# Mutational analysis of an antibody Fv against lipoate–protein ligase

The target was lipoate–protein ligase from an Altiarchaeales archaeon, possibly a single domain: MEFQEVKMLSSNYKSSGGLIRIRADIQENKINDIMITGDFFIFPDSRIEEIENALEGKELNLDEIRNTIDEILKDSQSTLETEDFVNAIAGLQQEKLAE

The starting Fv, numbered sequentially along each chain, was: VH: QVQLPESGPRLVKPSETLSLTCSVSGEPVNSKRALWTWIRQHPGKGLEWIGNIFYRGKTTYSPSLKTRLTISIDTSKNQFYLRLNSATAADTAVYYCARSRISDGGRTRYATGMDVWGQGTTVTVSS VL: DIVMTQSPLSLPVTPGEPASISCRSSQSLLSRSGYTFLDWYLQKPGQSPQLLIYLVSNRASGVPDRFSGSGSGTYFTLKISRVEAEDVGVYYCMQDYKTPPTFGQGTKVEIK

The two are predicted to dock like this:
């Protein structure tokens, strides 16, 4: 019996500020679910949860995602910049196309 | 040993700028492994977080102070600073600088608690 | 803002006896990273605050093992197994899960 697995797209992006790992359920170019982990620092820690929550239900549109993340990171400290997250998310598009 | 003496004027007139210096020794102020914080304590009261600064000058500020507040860093002097514009009597407090370390590992990196504190400097805002 | 509420606010103690301080947060301090961002500080008379416990239960360097922390979610406890005269001062819980980081009102521990 063949096990049918829900396919989560993944991206690992290494920046000068650390490694970003993304797992996302993308259906019809919408982000149904997204998890961001990795080897980086962000303060306060709740900013990661804010990014994940803000992206759920959104189209996979890098310009809109950049604006969303930039707004969330305005009042935070991190080893990462907005574009590091955008590049990591862009890797999901690469993964999607390679299927 | 990391040490964080605070310095600056002890008396500030209303409407003037409150300016303090935290001199850091034993660790570079631009370290990626440290988060530098200002805390204050009003007379007879508890502790209030003001804001912090991370390497390359990235800051986070208390929302209640944000419009008057600047925290900055000078790597050549190994210092970080507090400026609070338009001082009022409500700004009278003991001011502390403090350091948190950034963890080396785990699921993500986190700032530890503030494990090094300066001795505190009392600032009075009065005419 | 996350409100941190300590109990009791005043705690007279007898040396050699145990003591316990509680702290409640208005929101959960548990992150999706699995860390709970609750710290404890002691400010001895005339001194700067000093870190006792970070992330609920981790003792800071140099802190005696008579101090222990526990709790989860929104309710946290600091315990001193045998109070010593040098333990007097004001104890604060603090969260730094969300901006702004906030402290409890403090619990003043003093000898009876």
């Amino acid at each position: 019996m063949e096990f049918q697995e829900v396919k989560m797209l993944s991206s690992n992006y290494k920046s000068s500020g650390g490694l970003i790992r993304i797992r996302a359920d993308i259906q019809e170019n919408k982000i149904n679910d997204i998890m961001i982990t990795g080897d980086f620092f962000i303060f306060p820690d709740s900013r990661i949860e804010e990014i994940e929550n803000a992206l759920e239900g959104k189209e996979l549109n890098l310009d809109e995602i950049r604006n969303t993340i930039d707004e969330i990171l305005k009042d935070s400290q991190s080893t990462l910049e907005t574009e590091d997250f955008v590049n990591a998310i862009a890797g999901l598009q690469q993964e999607k196309l390679a299927e | 040993q990391v040490q964080l003496p605070e310095s600056g004027p002890r008396l500030v007139k209303p409407s003037e700028t409150l300016s303090l210096t935290c001199s850091v020794s034993g660790e570079p102020v631009n370290s990626k492994r440290a988060l530098w914080t200002w805390i204050r304590q009003h007379p007879g009261k508890g502790l209030e977080w003001i804001g912090n600064i991370f390497y390359r000058g990235k800051t986070t500020y208390s929302p209640s102070l944000k419009t008057r507040l600047t925290i900055s860093i000078d790597t050549s002097k190994n210092q970080f600073y507090l400026r609070l514009n338009s001082a009022t009597a409500a700004d009278t407090a003991v001011y502390y600088c403090a350091r948190s370390r950034i963890s080396d590992g785990g699921r993500t990196r986190y700032a530890t608690g503030m494990d090094v504190w300066g001795q505190g400097t009392t600032v009075t805002v009065s005419s | 803002d996350i409100v941190m509420t300590q109990s009791p606010l005043s705690l007279p103690v007898t040396p050699g006896e145990p003591a316990s301080i509680s702290c409640r947060s208005s929101q959960s301090l548990l992150s999706r990273s699995g860390y709970t961002f609750l710290d404890w500080y002691l400010q001895k008379p005339g001194q700067s605050p000093q870190l006792l416990i970070y992330l609920v239960s981790n003792r800071a360097s140099g802190v005696p093992d008579r101090f222990s922390g526990s709790g989860s979610g929104t309710y946290f406890t600091l315990k001193i197994s045998r109070v010593e005269a040098e333990d007097v001062g004001v104890y604060y819980c603090m969260q730094d899960y969300k901006t702004p980081p906030t402290f409890g009102q403090g619990t003043k521990v003093e000898i009876k």

All structures and binding outcomes were predicted by computation, and none came from an assay.

## Heavy p.Ile102Pro

Heavy p.Ile102Pro scored below the starting design, which remained the current lead. In CDR-H3, heavy Ile102 had rested against target Phe41, whereas the variant could not be placed reliably. Proline may have reduced this hydrophobic contact or constrained the loop unfavorably.

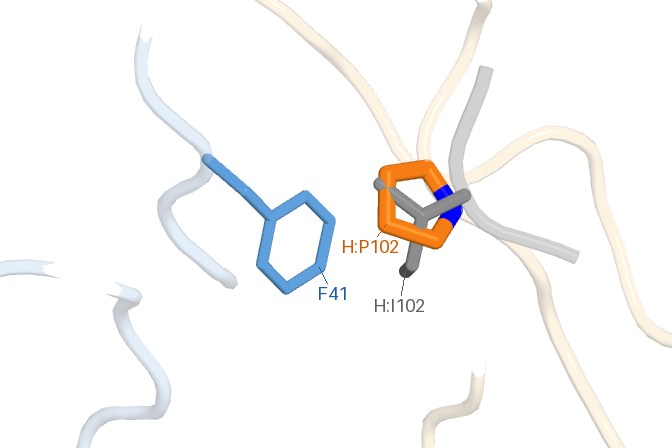
Heavy p.Ile102Pro beside target Phe41, with the old side chain in gray, the new one in orange and the target residue in blue. Only one of the repeated predictions is pictured each time, with dashes for its possible hydrogen bonds; some don't hold up in repeat predictions, and the text doesn't count them.

## Heavy p.Arg107Met / light p.Tyr97Asn

Heavy p.Arg107Met / light p.Tyr97Asn was a poorer predicted binder than the current lead. Heavy Arg107 in CDR-H3 had only grazed target Gly38, while light Tyr97 in CDR-L3 had lain against target Ser46 and hydrogen-bonded to it and to Glu49. No dependable binding mode emerged. Losing the tyrosine seemed the likelier cause, although the mutations were not separated.

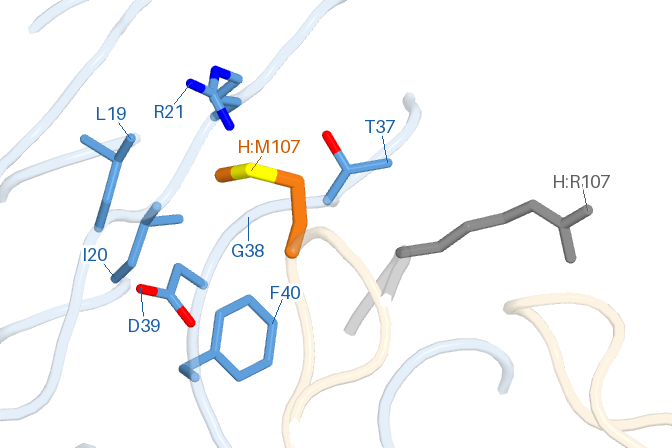
Heavy p.Arg107Met, overlaid on the earlier design's pose, near target Thr37, Gly38 and Asp39.

## Heavy p.Ile102Met

Heavy p.Ile102Met was predicted to destabilize the complex. The variant's placement was too uncertain to show whether methionine still reached target Phe41. Because methionine is also nonpolar, the result suggested that isoleucine's compact, branched shape mattered as well as its hydrophobicity.

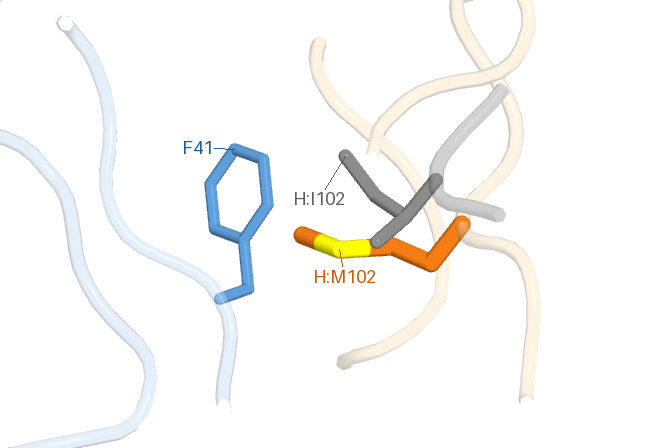
Heavy p.Ile102Met next to target Phe41.

## Heavy p.Asn52Phe

By the score, heavy p.Asn52Phe was inferior to the current lead. Heavy Asn52 in CDR-H2 had hydrogen-bonded to target Gln77 through its backbone and side chain, and the variant yielded no trustworthy model. A bulky ring unable to replace the side-chain bond probably suited this polar site poorly.

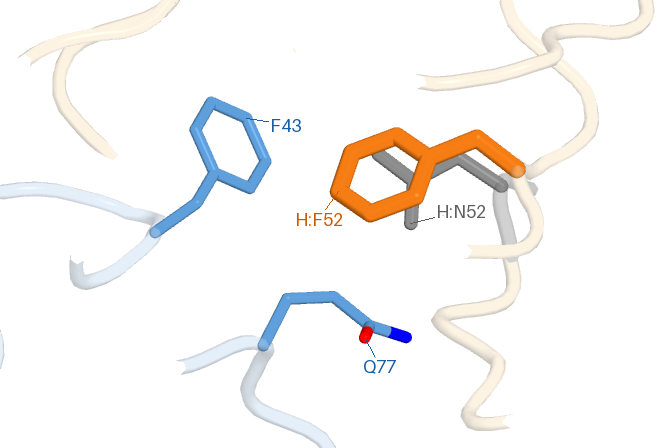
Heavy p.Asn52Phe with target Phe43 and Gln77.

## Light p.Asp96Thr

Light p.Asp96Thr scored far above the current lead and replaced it. In CDR-L3, light Asp96 had pressed against target Phe43, whereas threonine only brushed Phe43 and Pro44. Elsewhere, heavy Lys58 gained a hydrogen bond to the target Ser78 backbone, and light Arg32 a salt bridge to target Glu56. Removing a charge from beside an aromatic ring may have lowered the cost of excluding water.

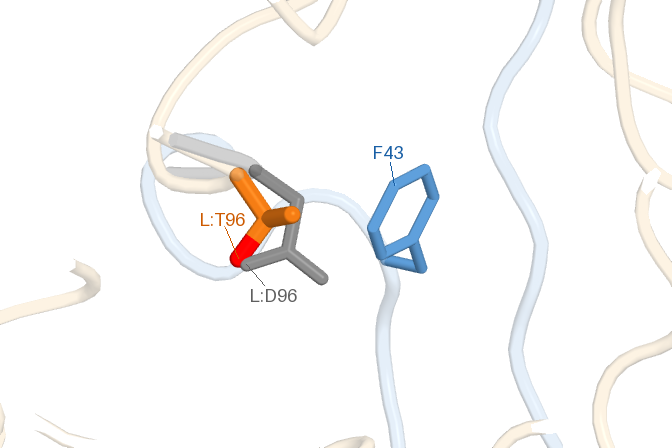
Light p.Asp96Thr beside target Phe43.

## Heavy p.Phe54Val / light p.Ser33Asn

Together, heavy p.Phe54Val / light p.Ser33Asn were predicted to destabilize the complex. Heavy Phe54 in CDR-H2 had covered target Phe41, Gln77, Ser78 and Thr79, but valine reached only Phe41. Light residue 33 in CDR-L1 remained in marginal contact with target Asp45. The lost aromatic surface offered the simplest explanation, though it was not tested alone.

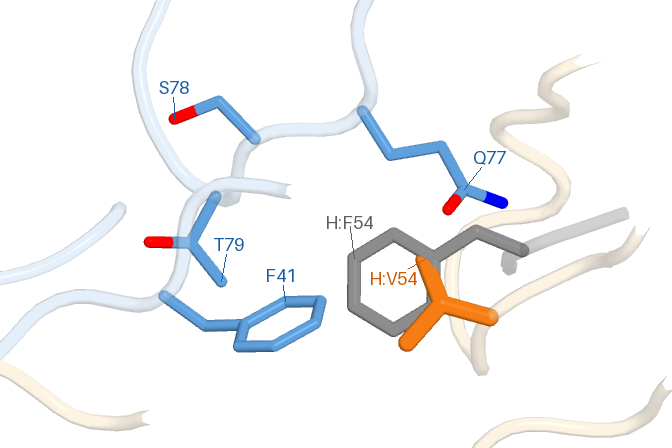
Heavy p.Phe54Val among target Phe41, Gln77, Ser78 and Thr79.

## Heavy p.Tyr55Gly / light p.Arg32Phe

Heavy p.Tyr55Gly / light p.Arg32Phe gave a far poorer predicted binder. Heavy Tyr55 in CDR-H2 had leaned on target Thr79, and light Arg32 in CDR-L1 had lain along target Glu49 and formed salt bridges with Glu52 and Glu56. The variant had no reliable placement. Either the missing tyrosine ring or the loss of charge pairing could have been responsible.

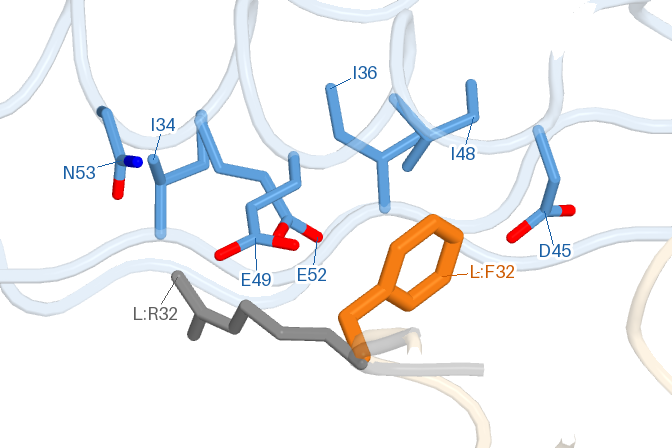
Light p.Arg32Phe, overlaid on the earlier design's pose, near target Glu49, Glu52 and Asn53.

## Heavy p.Asn52Asp / heavy p.Tyr110Val

Heavy p.Asn52Asp / heavy p.Tyr110Val was superior by the score and became the current lead. Heavy Asp52 hydrogen-bonded to target Gln77 through its side chain, where asparagine in the preceding lead had used its backbone. Heavy residue 110 in CDR-H3 skimmed target Phe41 before and after. Nearby, heavy Arg56 took over the salt bridge to target Glu81 from heavy Lys58. This CDR-H2 rearrangement may have helped, but neither mutation could be credited individually.

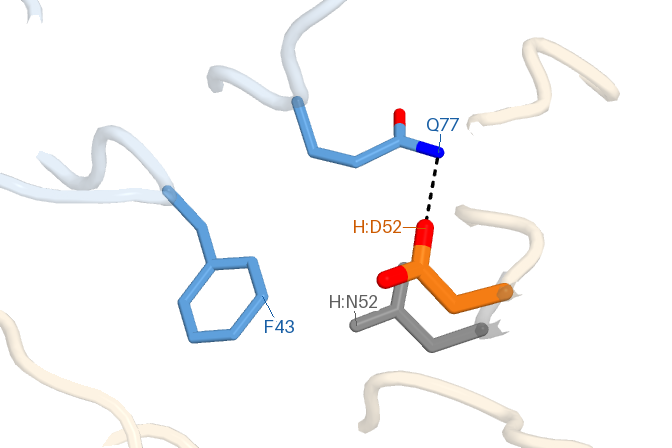
Heavy p.Asn52Asp with target Phe43 and Gln77.

## Heavy p.Lys58Arg

Heavy p.Lys58Arg scored below the current lead. The CDR-H2 lysine had hydrogen-bonded to the backbone of target Leu73 and Ser76. Arginine kept the Ser76 bond and added packing against target Gln77, but lost Leu73. Its larger charged group may have fitted the target backbone less well in this setting.

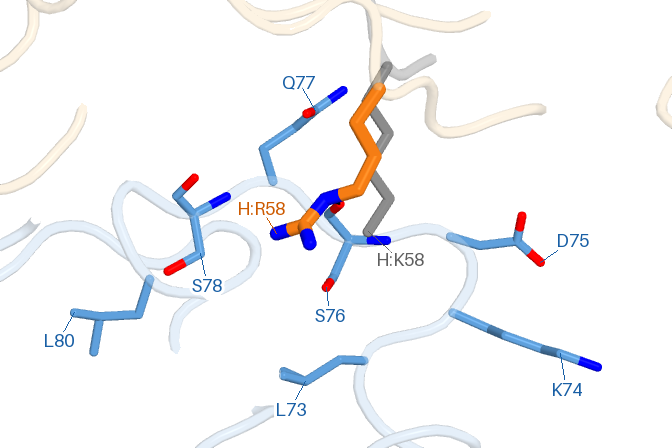
Heavy p.Lys58Arg near target Leu73, Ser76 and Gln77.

## Light p.Tyr97Thr

Light p.Tyr97Thr was predicted to destabilize the complex severely. The tyrosine had held target Ser46 through packing and backbone hydrogen bonding, and had also bonded to target Glu49. No credible arrangement was found with threonine, which was probably too short to do the same despite its hydroxyl group.

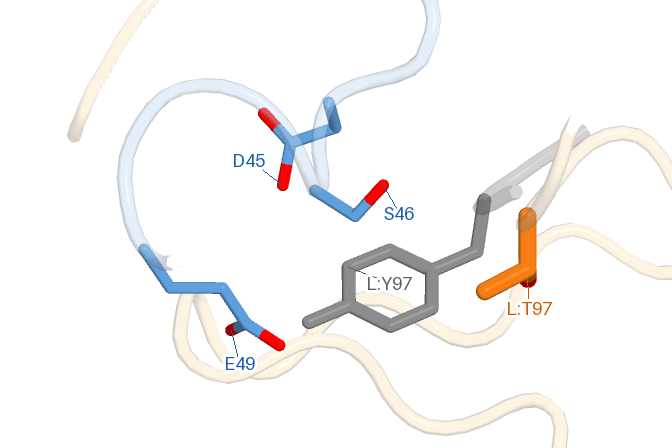
Light p.Tyr97Thr beside target Asp45, Ser46 and Glu49.

## Heavy p.Leu35Ile / light p.Thr99Asp

The score placed heavy p.Leu35Ile / light p.Thr99Asp far below the current lead. In CDR-H1, heavy Leu35 had contacted target Phe43 and Gln77, while isoleucine met Phe41 and Phe43. Light residue 99 in CDR-L3, previously peripheral, gained packing against target Pro44 and a salt bridge to Arg47. However, heavy Thr108 lost its hydrogen bonds to the backbone of target Gly38 and Phe40. The losses apparently outweighed the new ion pair.

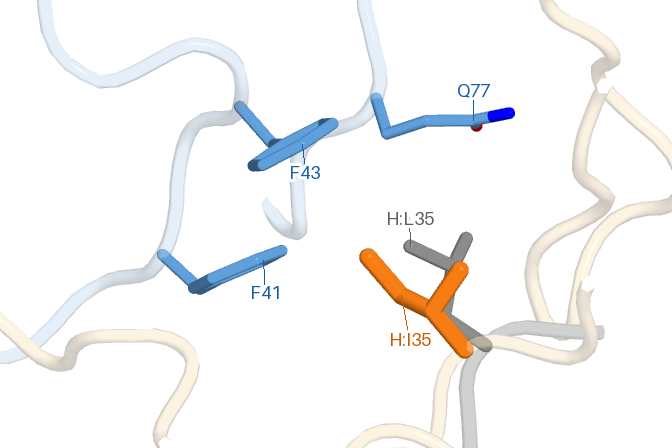
Heavy p.Leu35Ile among target Phe41, Phe43 and Gln77.

## Heavy p.Thr108Ile / light p.Thr99Asp

Heavy p.Thr108Ile / light p.Thr99Asp scored about level with the current lead and was not retained. In CDR-H3, heavy residue 108 traded hydrogen bonds to the target backbone for packing against target Thr37, Phe40 and Ile48. Light Asp99 again paired with target Arg47, but sat near the like-charged Glu50. This cast suspicion on heavy p.Leu35Ile in the previous variant, although heavy Ile108 might have masked a cost of the aspartate.

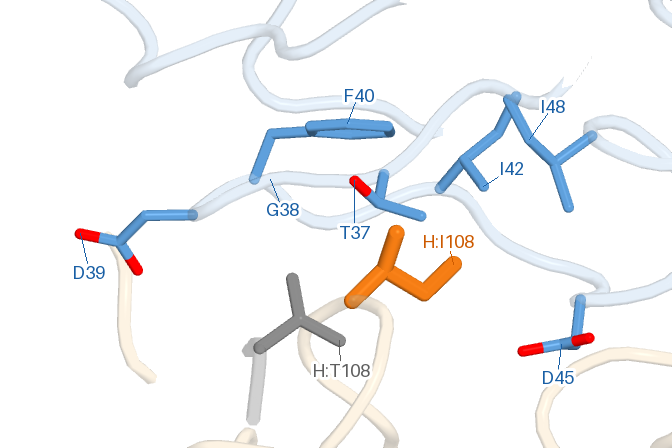
Heavy p.Thr108Ile with target Thr37, Gly38, Phe40 and Ile48.

## Light p.Leu30Thr

Light p.Leu30Thr produced a poorer predicted binder. The CDR-L1 leucine had scarcely reached target Glu49, and threonine made no persistent contact. Heavy Thr108 also lost its bond to target Gly38, but the local contacts did not explain the result.

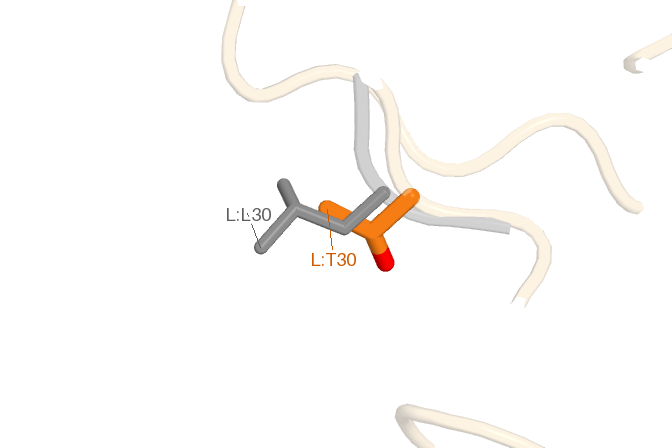
Light p.Leu30Thr, with no target residue near enough to be drawn.

## Light p.Ser33Glu

Light p.Ser33Glu was markedly inferior by the score. In the current lead, serine had hydrogen-bonded to target Asp45, whereas glutamate only skirted target Ile36 and Thr37. Heavy Thr108 also lost its bonds to the target backbone. Repulsion from Asp45 plausibly turned the longer, acidic side chain away.

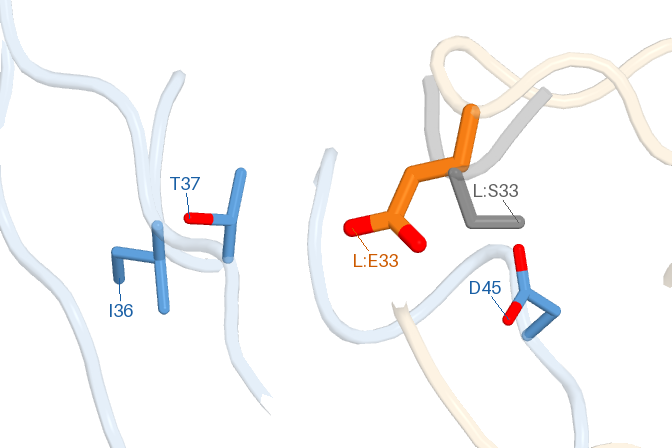
Light p.Ser33Glu near target Ile36, Thr37 and Asp45.

## Heavy p.Thr60Leu

Heavy p.Thr60Leu was predicted to stabilize the complex and was carried forward. The CDR-H2 threonine had sat against target Ser76 and Gln77, while leucine spanned Phe43, Asp75 and Gln77. Heavy Lys58 also gained contact with target Lys74, and light Thr99 a hydrogen bond to target Arg47. The larger nonpolar side chain probably buried more of target Phe43.

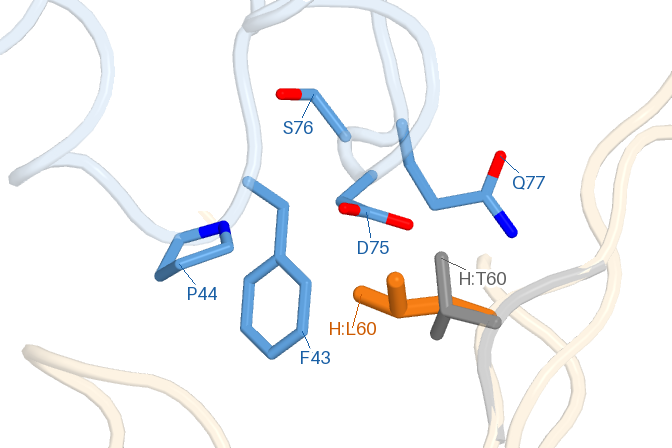
Heavy p.Thr60Leu among target Phe43, Asp75, Ser76 and Gln77.

## Heavy p.Lys58Arg in the heavy Leu60 background

Applied to the new lead, heavy p.Lys58Arg left the score essentially unchanged and was not adopted. Arginine lost the packing against target Lys74, but this time preserved the backbone contacts with target Leu73 as well as Ser76. Keeping the Leu73 hydrogen bond may explain why the earlier penalty disappeared.

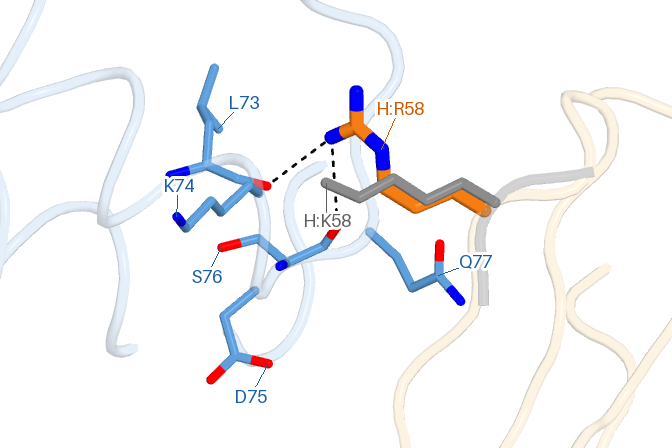
Heavy p.Lys58Arg beside target Leu73, Lys74, Ser76 and Gln77.

## Heavy p.Thr108Glu / light p.Thr99Gln

Heavy p.Thr108Glu / light p.Thr99Gln scored below the current lead. Heavy Glu108 gave up threonine's hydrogen bonds to the target backbone and brought a negative charge close to target Asp45. Light Gln99 preserved the bond to target Arg47, making the glutamate the more likely, though unproven, cause.

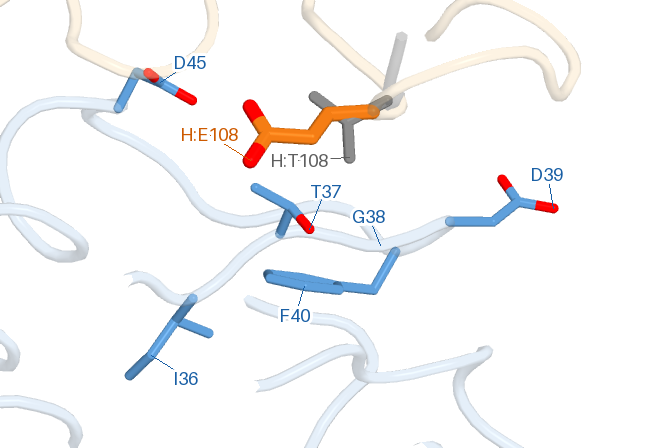
Heavy p.Thr108Glu near target Gly38, Phe40 and Asp45.

## Final design and interface preferences

The best design combined heavy p.Asn52Asp / p.Thr60Leu / p.Tyr110Val with light p.Asp96Thr. It scored far above the starting Fv, and its interface was modelled with confidence.

Its sequence was: VH: QVQLPESGPRLVKPSETLSLTCSVSGEPVNSKRALWTWIRQHPGKGLEWIGDIFYRGKTLYSPSLKTRLTISIDTSKNQFYLRLNSATAADTAVYYCARSRISDGGRTRVATGMDVWGQGTTVTVSS VL: DIVMTQSPLSLPVTPGEPASISCRSSQSLLSRSGYTFLDWYLQKPGQSPQLLIYLVSNRASGVPDRFSGSGSGTYFTLKISRVEAEDVGVYYCMQTYKTPPTFGQGTKVEIK

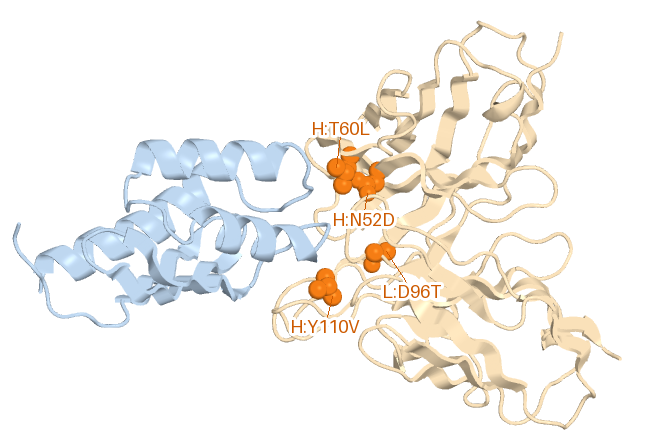
The final complex, with the target in pale blue, the binder in pale orange and the side chains that differ from the start as orange spheres.

The predictions favored uncharged, largely hydrophobic cover over target Phe41 and Phe43. This came from an aromatic ring at heavy 54, isoleucine at heavy 102, leucines at heavy 35 and 60, and threonine in place of aspartate at light 96.

Around that patch, they favored well-fitted hydrogen bonds: heavy Asp52 to target Gln77, heavy Lys58 and Thr108 to the target backbone, light Ser33 to target Asp45, and light Tyr97 to target Ser46 and Glu49. Basic side chains met the target's acids in the final model, with heavy Arg109, Lys66 and Arg56 pairing with target Asp39, Asp75 and Glu81, respectively, and light Arg32 with target Glu52.

The predictions disfavored acidic residues near target Asp45, a bulky ring at heavy 52, and variants that shortened light Tyr97 or heavy Phe54. Even conservative or peripheral mutations, such as methionine at heavy 102 or threonine at light 30, weakened predicted binding.